# Side-chain swaps in a minibinder against CysO

CysO is a small bacterial sulfur carrier protein. The site in question combines a hydrophobic patch on a helical segment, an arginine-rich stretch of loop and an extended run of small residues near the C-terminus.

Target sequence: MTSATLRLPTPLRAFCGGQDEVTLEGATVGELLRALEREHPDLRGRILDENGEVRRFVNVFVDGANARGNGGLDADVRDGSQLTIVPAVAGGSGRSR

Starting binder, 80 residues: PSEMNRKEFRKLKKFARSIMKEFKTDLSPAGRQFLKDLLKELDEDENDEDLSDEEAIKKIKAIRLDLIMFLELLLIKFNQ

Predicted complex (target, then binder):
Amino acid sequence: MTSATLRLPTPLRAFCGGQDEVTLEGATVGELLRALEREHPDLRGRILDENGEVRRFVNVFVDGANARGNGGLDADVRDGSQLTIVPAVAGGSGRSR
Amino acid sequence: PSEMNRKEFRKLKKFARSIMKEFKTDLSPAGRQFLKDLLKELDEDENDEDLSDEEAIKKIKAIRLDLIMFLELLLIKFNQ
Repeated sequence: MTSATLRLPTPLRAFCGGQDEVTLEGATVGELLRALEREHPDLRGRILDENGEVRRFVNVFVDGANARGNGGLDADVRDGSQLTIVPAVAGGSGRSR
Repeated sequence: PSEMNRKEFRKLKKFARSIMKEFKTDLSPAGRQFLKDLLKELDEDENDEDLSDEEAIKKIKAIRLDLIMFLELLLIKFNQ
């Protein structure tokens, strides 16, 4: 049984009850993301598209490594892994200072 | 694809360009690249003589949802 922590950046927290982290069971990125949508239906469609693939503007990091270069949804997740979900829409070059 | 579907691809290109123009300074480099890649795909699909209408309809629906979800998240972050 594999359990991982998914970190949700600020724009996504509104869709999971304001939580910044959710702990879920799953052995791959895909299993964890599907479990996330089941627990928090308001996230449905915002991370995974209608075909179950990660949206092209969304990145998922597994312990700091982008899943896209490491098997995508089939990327293995270890017990205690930390995933970070980043919707690459805004902020990168914009400084709020 | 049919003329109706080519029109839909053009509408989606206009939508994507509108987001790029409206939010130019707020878009991350990755967000801007997503929109640029999407515009290229839409242009290719509009002119792809081998794309069936069934495939075109599926692509149009998928890309529309991409843009709607992208814009929703952009608006949430922009309005924080």

None of these binders has been made or assayed, so every structure and every effect on binding is a prediction.

In the starting model, the binder's third helix runs from target R55 and R56, past F57 and V89, to P11 and F15. The second helix and the loop before it lie along target A88 to G91, and that helix also reaches R56 and F57. Each step is compared with the reference, meaning the best design so far.

## 1. K77->E

K77->E, in the third helix, is predicted to boost binding, and the variant becomes the reference. The lysine rests against target A90; the glutamate keeps that contact and also reaches target P11. No salt bridge appears, so the gain may come from the added packing, or from presenting less positive charge to an arginine-rich site.

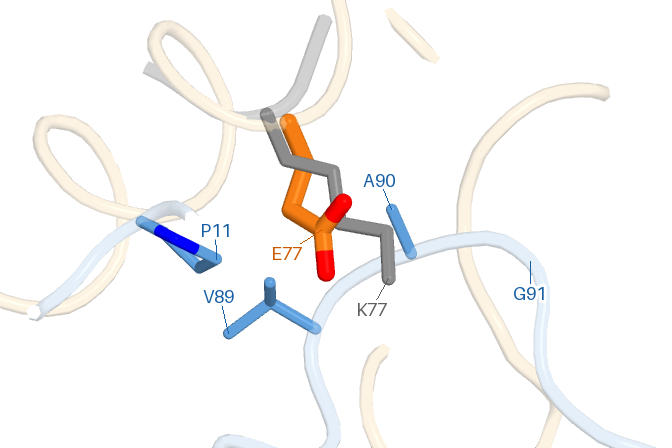
K77->E, with the old side chain in gray, the new one in orange and target P11, V89, A90 and G91 in blue. In every panel, a dashed line is a polar contact in that particular model; only those that persist from model to model count as bonds in the text.

## 2. A62->K

A62->K is predicted to be deleterious and is dropped. The alanine, earlier in the third helix, only grazes target E50. A lysine might seem a natural partner for that glutamate, but the variant cannot be placed reliably on the target, which leaves the cause open.

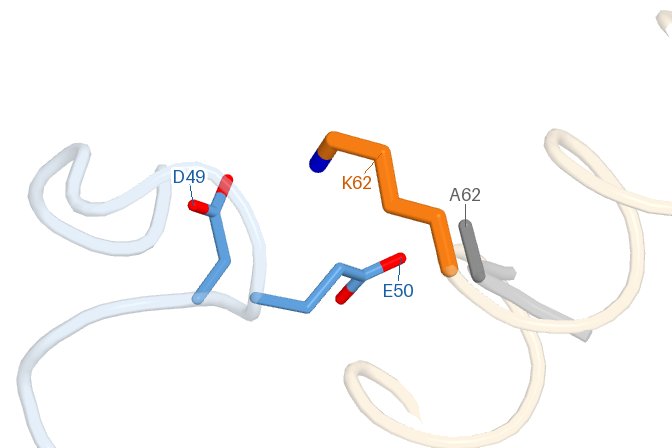
A62->K beside target D49 and E50.

## 3. F70->N

The swap F70->N is predicted to diminish binding sharply, so the reference stands. Binder F70 projects from the third helix onto target F57 and V89. With asparagine there is no dependable model of the complex. A small polar amide is probably a poor substitute for a ring between two hydrophobic side chains.

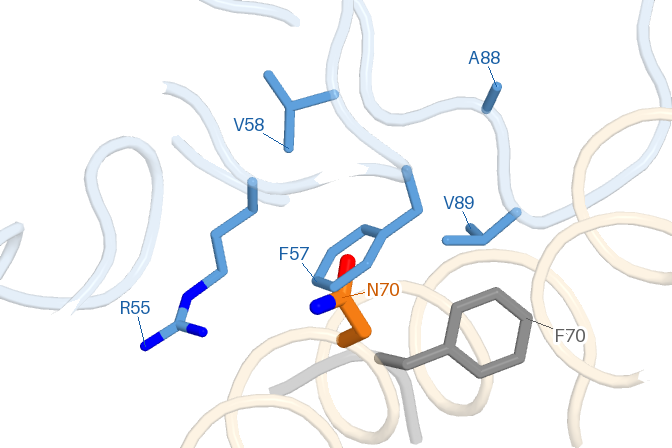
F70->N laid onto the earlier design's pose, with target R55, F57, V58, A88 and V89.

## 4. I76->F

I76->F is predicted to be neutral, and isoleucine stays. Near the end of the third helix, it contacts target P11 and F15, whereas the ring lies against T10 and P11. Neighboring contacts shuffle as well: binder D66 and M69 pick up target F57, and binder L73 gains P11, while M69 loses target G45 and binder E77 loses P11. The gains and losses appear to cancel.

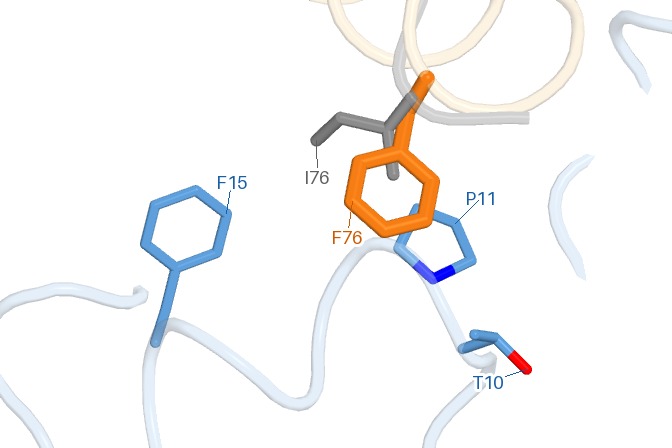
I76->F with target T10, P11 and F15.

## 5. F70->L

F70->L is predicted to diminish binding and is not kept. Leucine still meets target F57 but no longer reaches V89. Although binder D66 and M69 gain contact with F57, the backbone hydrogen bonds from binder D26 and S28 to target G91 and V89 disappear. Hydrophobic character seems to limit the damage compared with asparagine, but the full ring may help hold the target's tail in place.

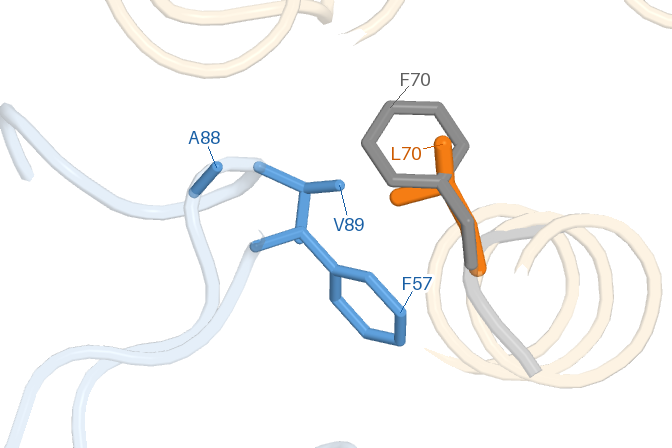
F70->L among target F57, A88 and V89.

## 6. D66->F

A strongly deleterious effect is predicted for D66->F, which is set aside. The aspartate, on the third helix, forms salt bridges with target R55 and R56. Phenylalanine cannot supply that charge pairing, a likely reason why the variant finds no convincing bound arrangement.

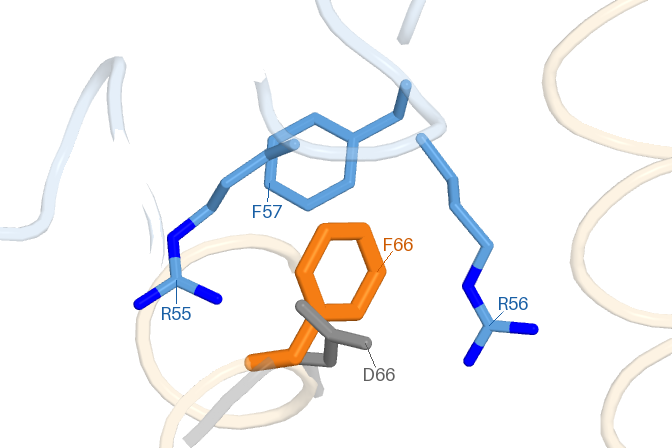
D66->F superimposed on the earlier design's pose, with target R55, R56 and F57.

## 7. D66->Q

D66->Q is also predicted to diminish binding greatly, and aspartate remains. Glutamine is polar and could hydrogen-bond to target R55 and R56, yet the modelled complex is again uncertain. Taken together, the swaps here suggest that these arginines need a negative charge, perhaps at aspartate's short reach.

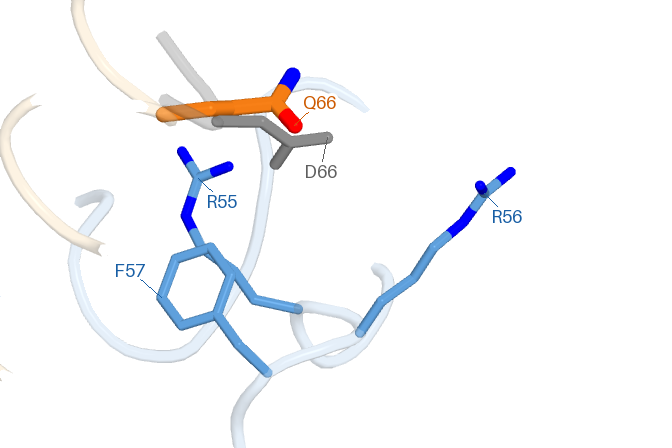
D66->Q next to target R55, R56 and F57.

## 8. S28->W

S28->W is predicted to be severely deleterious and goes no further. This loop serine hydrogen-bonds to the backbone of target A88, pairs its own backbone with that of V89 and lies against A90. The tryptophan variant has no well-defined placement. An indole plausibly crowds this close approach of the chains, besides removing the hydroxyl.

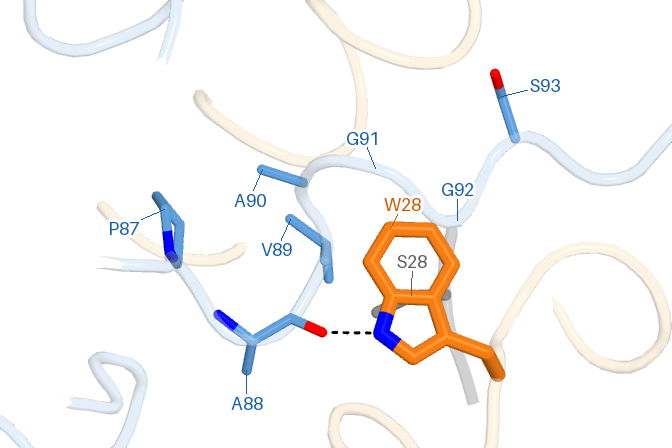
S28->W along the target stretch from P87 to S93.

## 9. M69->Y

M69->Y is predicted to be beneficial and joins E77 in the reference. From the third helix, tyrosine touches the same target residues as methionine, G45, R46 and R55, while binder L73 gains contact with target P11. With the partners unchanged, the benefit may lie in the fit: a flat, relatively rigid ring with a polar tip generally sits well against arginines.

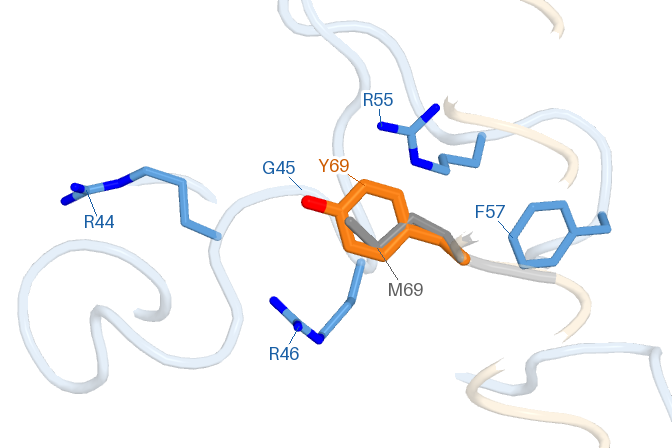
M69->Y with target R44, G45, R46, R55 and F57.

## 10. L38->N

For L38->N the prediction is greatly diminished binding, so leucine is retained. It sits in the second helix and only brushes target R56, yet without it the binder has no trustworthy position on the target. So slight a contact does not explain the loss. The leucine may support the binder's own helical packing, a job for which asparagine is poorly suited.

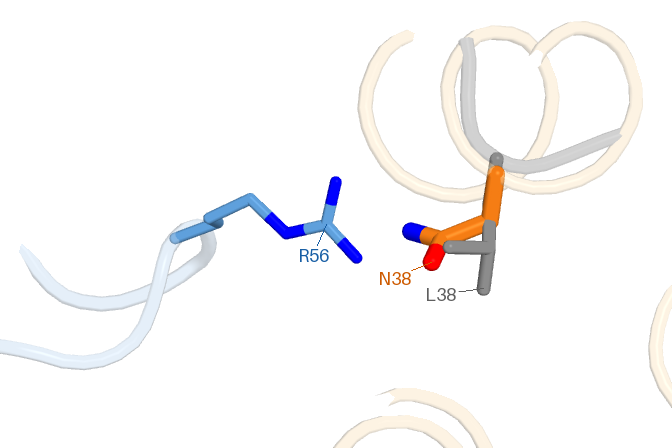
L38->N overlaid on the earlier design's pose, near target R56.

## 11. G31->A

G31->A comes out neutral in the prediction and is not adopted. The glycine, in the second helix, makes a backbone hydrogen bond with target A88. Alanine trades this for packing against target V89, which binder L73 stops touching. There seems to be room for a methyl group, though no net advantage.

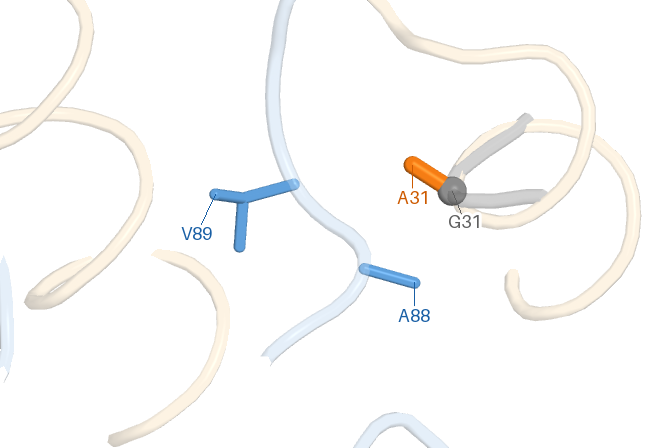
G31->A beside target A88 and V89.

## 12. Y69->W

Y69->W is predicted to be strongly deleterious, and the reference keeps its tyrosine. Tryptophan holds on to target R46 but gives up G45 and R55. Binder D66 and L73 gain target F57, but binder L73, I76 and Q80 lose target L12, F15 and T10, respectively. The larger ring probably fits badly enough to shift the far end of the helix.

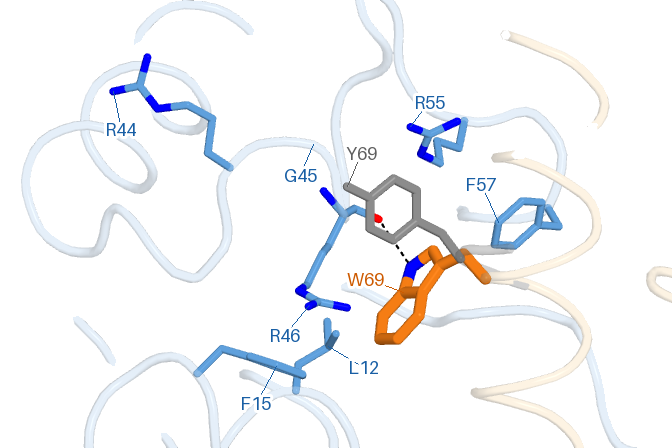
Y69->W with target L12, F15, R44, G45, R46, R55 and F57.

## 13. L27->Y

Binding is predicted to diminish with L27->Y, so this swap is left behind. The loop leucine lightly touches target V89, A90 and G91, while tyrosine only skims A90. Binder D26 loses its backbone hydrogen bond to G91, and binder S28 and L74 come away from A90. The leucine may matter mainly by shaping the loop that receives the target's tail.

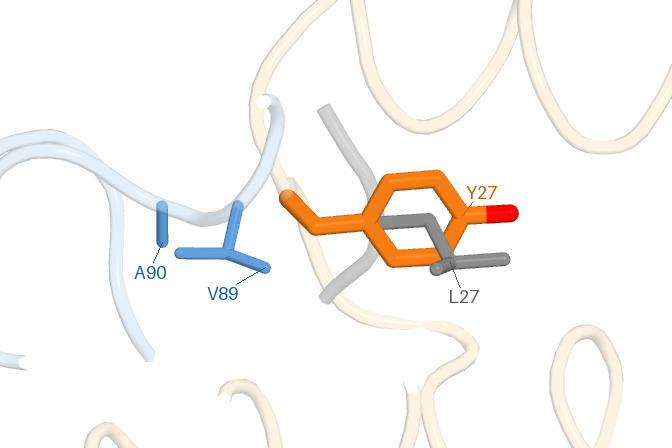
L27->Y near target V89 and A90.

## 14. F78->I

F78->I is predicted to boost binding and is carried into the reference. The phenylalanine, late in the third helix, has no persistent contact with the target. Isoleucine makes only glancing contact with target A90, and binder L73 loses target V89. These contacts do not account for the gain, though a smaller side chain might let the binder settle better around the tail.

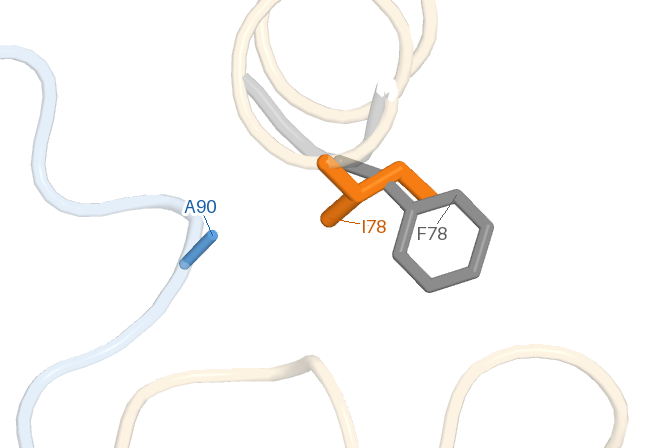
F78->I with target A90.

## 15. E22->K

E22->K is predicted to be neutral, leaving the reference unchanged. Neither side chain engages the target consistently from this spot in the first helix, although binder S28 gains a backbone hydrogen bond to target G91. The charge reversal is presumably too far from the interface to matter.

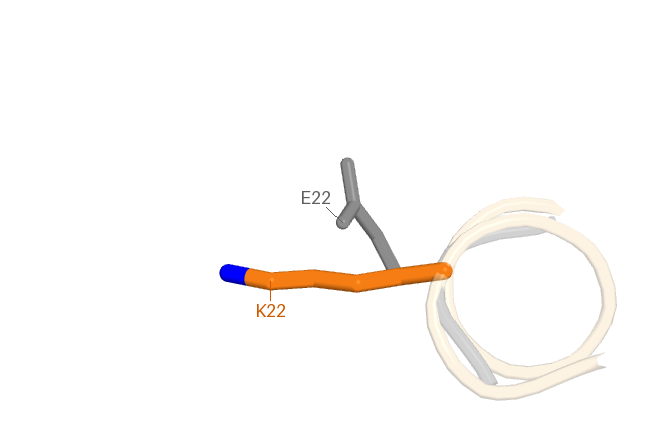
E22->K, with no target residue close enough to be drawn.

## 16. F70->W

F70->W is predicted to diminish binding severely and is rejected. Tryptophan keeps target F57 and V89 and adds a hydrogen bond to the backbone of A88. Binder A30 also gains A88, and binder D66 and Y69 gain F57. Against that, binder G31 loses its hydrogen bond to A88, and binder E72 leaves target F15. The same bond is lost without penalty in step 11, so strain from the bulkier ring is a plausible cause. Added contacts need not mean a better fit.

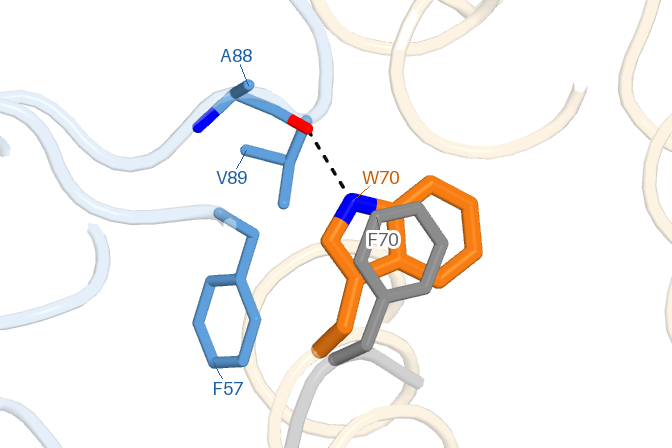
F70->W among target F57, A88 and V89.

## The resulting design and what CysO asks of a binder

The best design of the series combines K77->E, M69->Y and F78->I, which together are predicted to boost binding greatly over the start.

Final sequence: PSEMNRKEFRKLKKFARSIMKEFKTDLSPAGRQFLKDLLKELDEDENDEDLSDEEAIKKIKAIRLDLIYFLELLLIEINQ

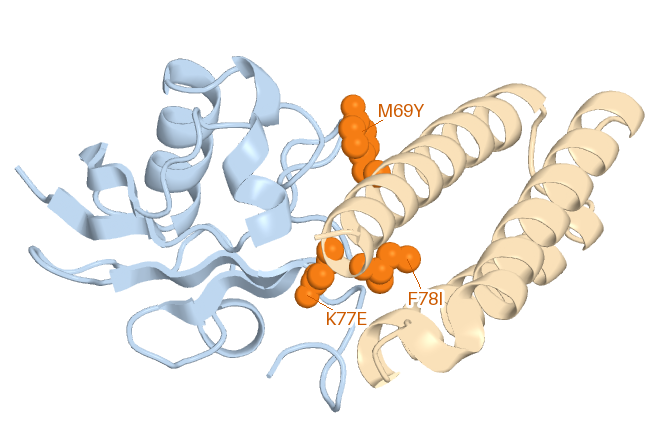
The whole final complex, with the target in pale blue, the binder in pale orange and the side chains that differ from the start as orange spheres.

The predictions favor a binder that meets the target's arginines with acids. Binder D66 pairs with target R55 and R56, and both uncharged replacements fare very badly. Binder E41 and E72 form further salt bridges with target R56 and R46, respectively, though neither is varied here.

At the center, the models favor aromatic rings of a particular size: tyrosine at binder position 69, against target G45, R46 and R55, and phenylalanine at 70, against target F57 and V89. Further along, binder L73, L74 and I76 cover hydrophobic target surface around P11, F15 and V89. Glutamate is preferred to lysine at binder position 77, and isoleucine to phenylalanine at 78.

The target's tail is held by backbone hydrogen bonds from binder D26, S28 and G31, and the predictions favor keeping leucine at 27 and serine at 28, with glycine or alanine at 31. They argue against large aromatics in that loop, tryptophan at 69 or 70, a smaller side chain at 70, asparagine in place of binder L38, and loss of the negative charge at 66.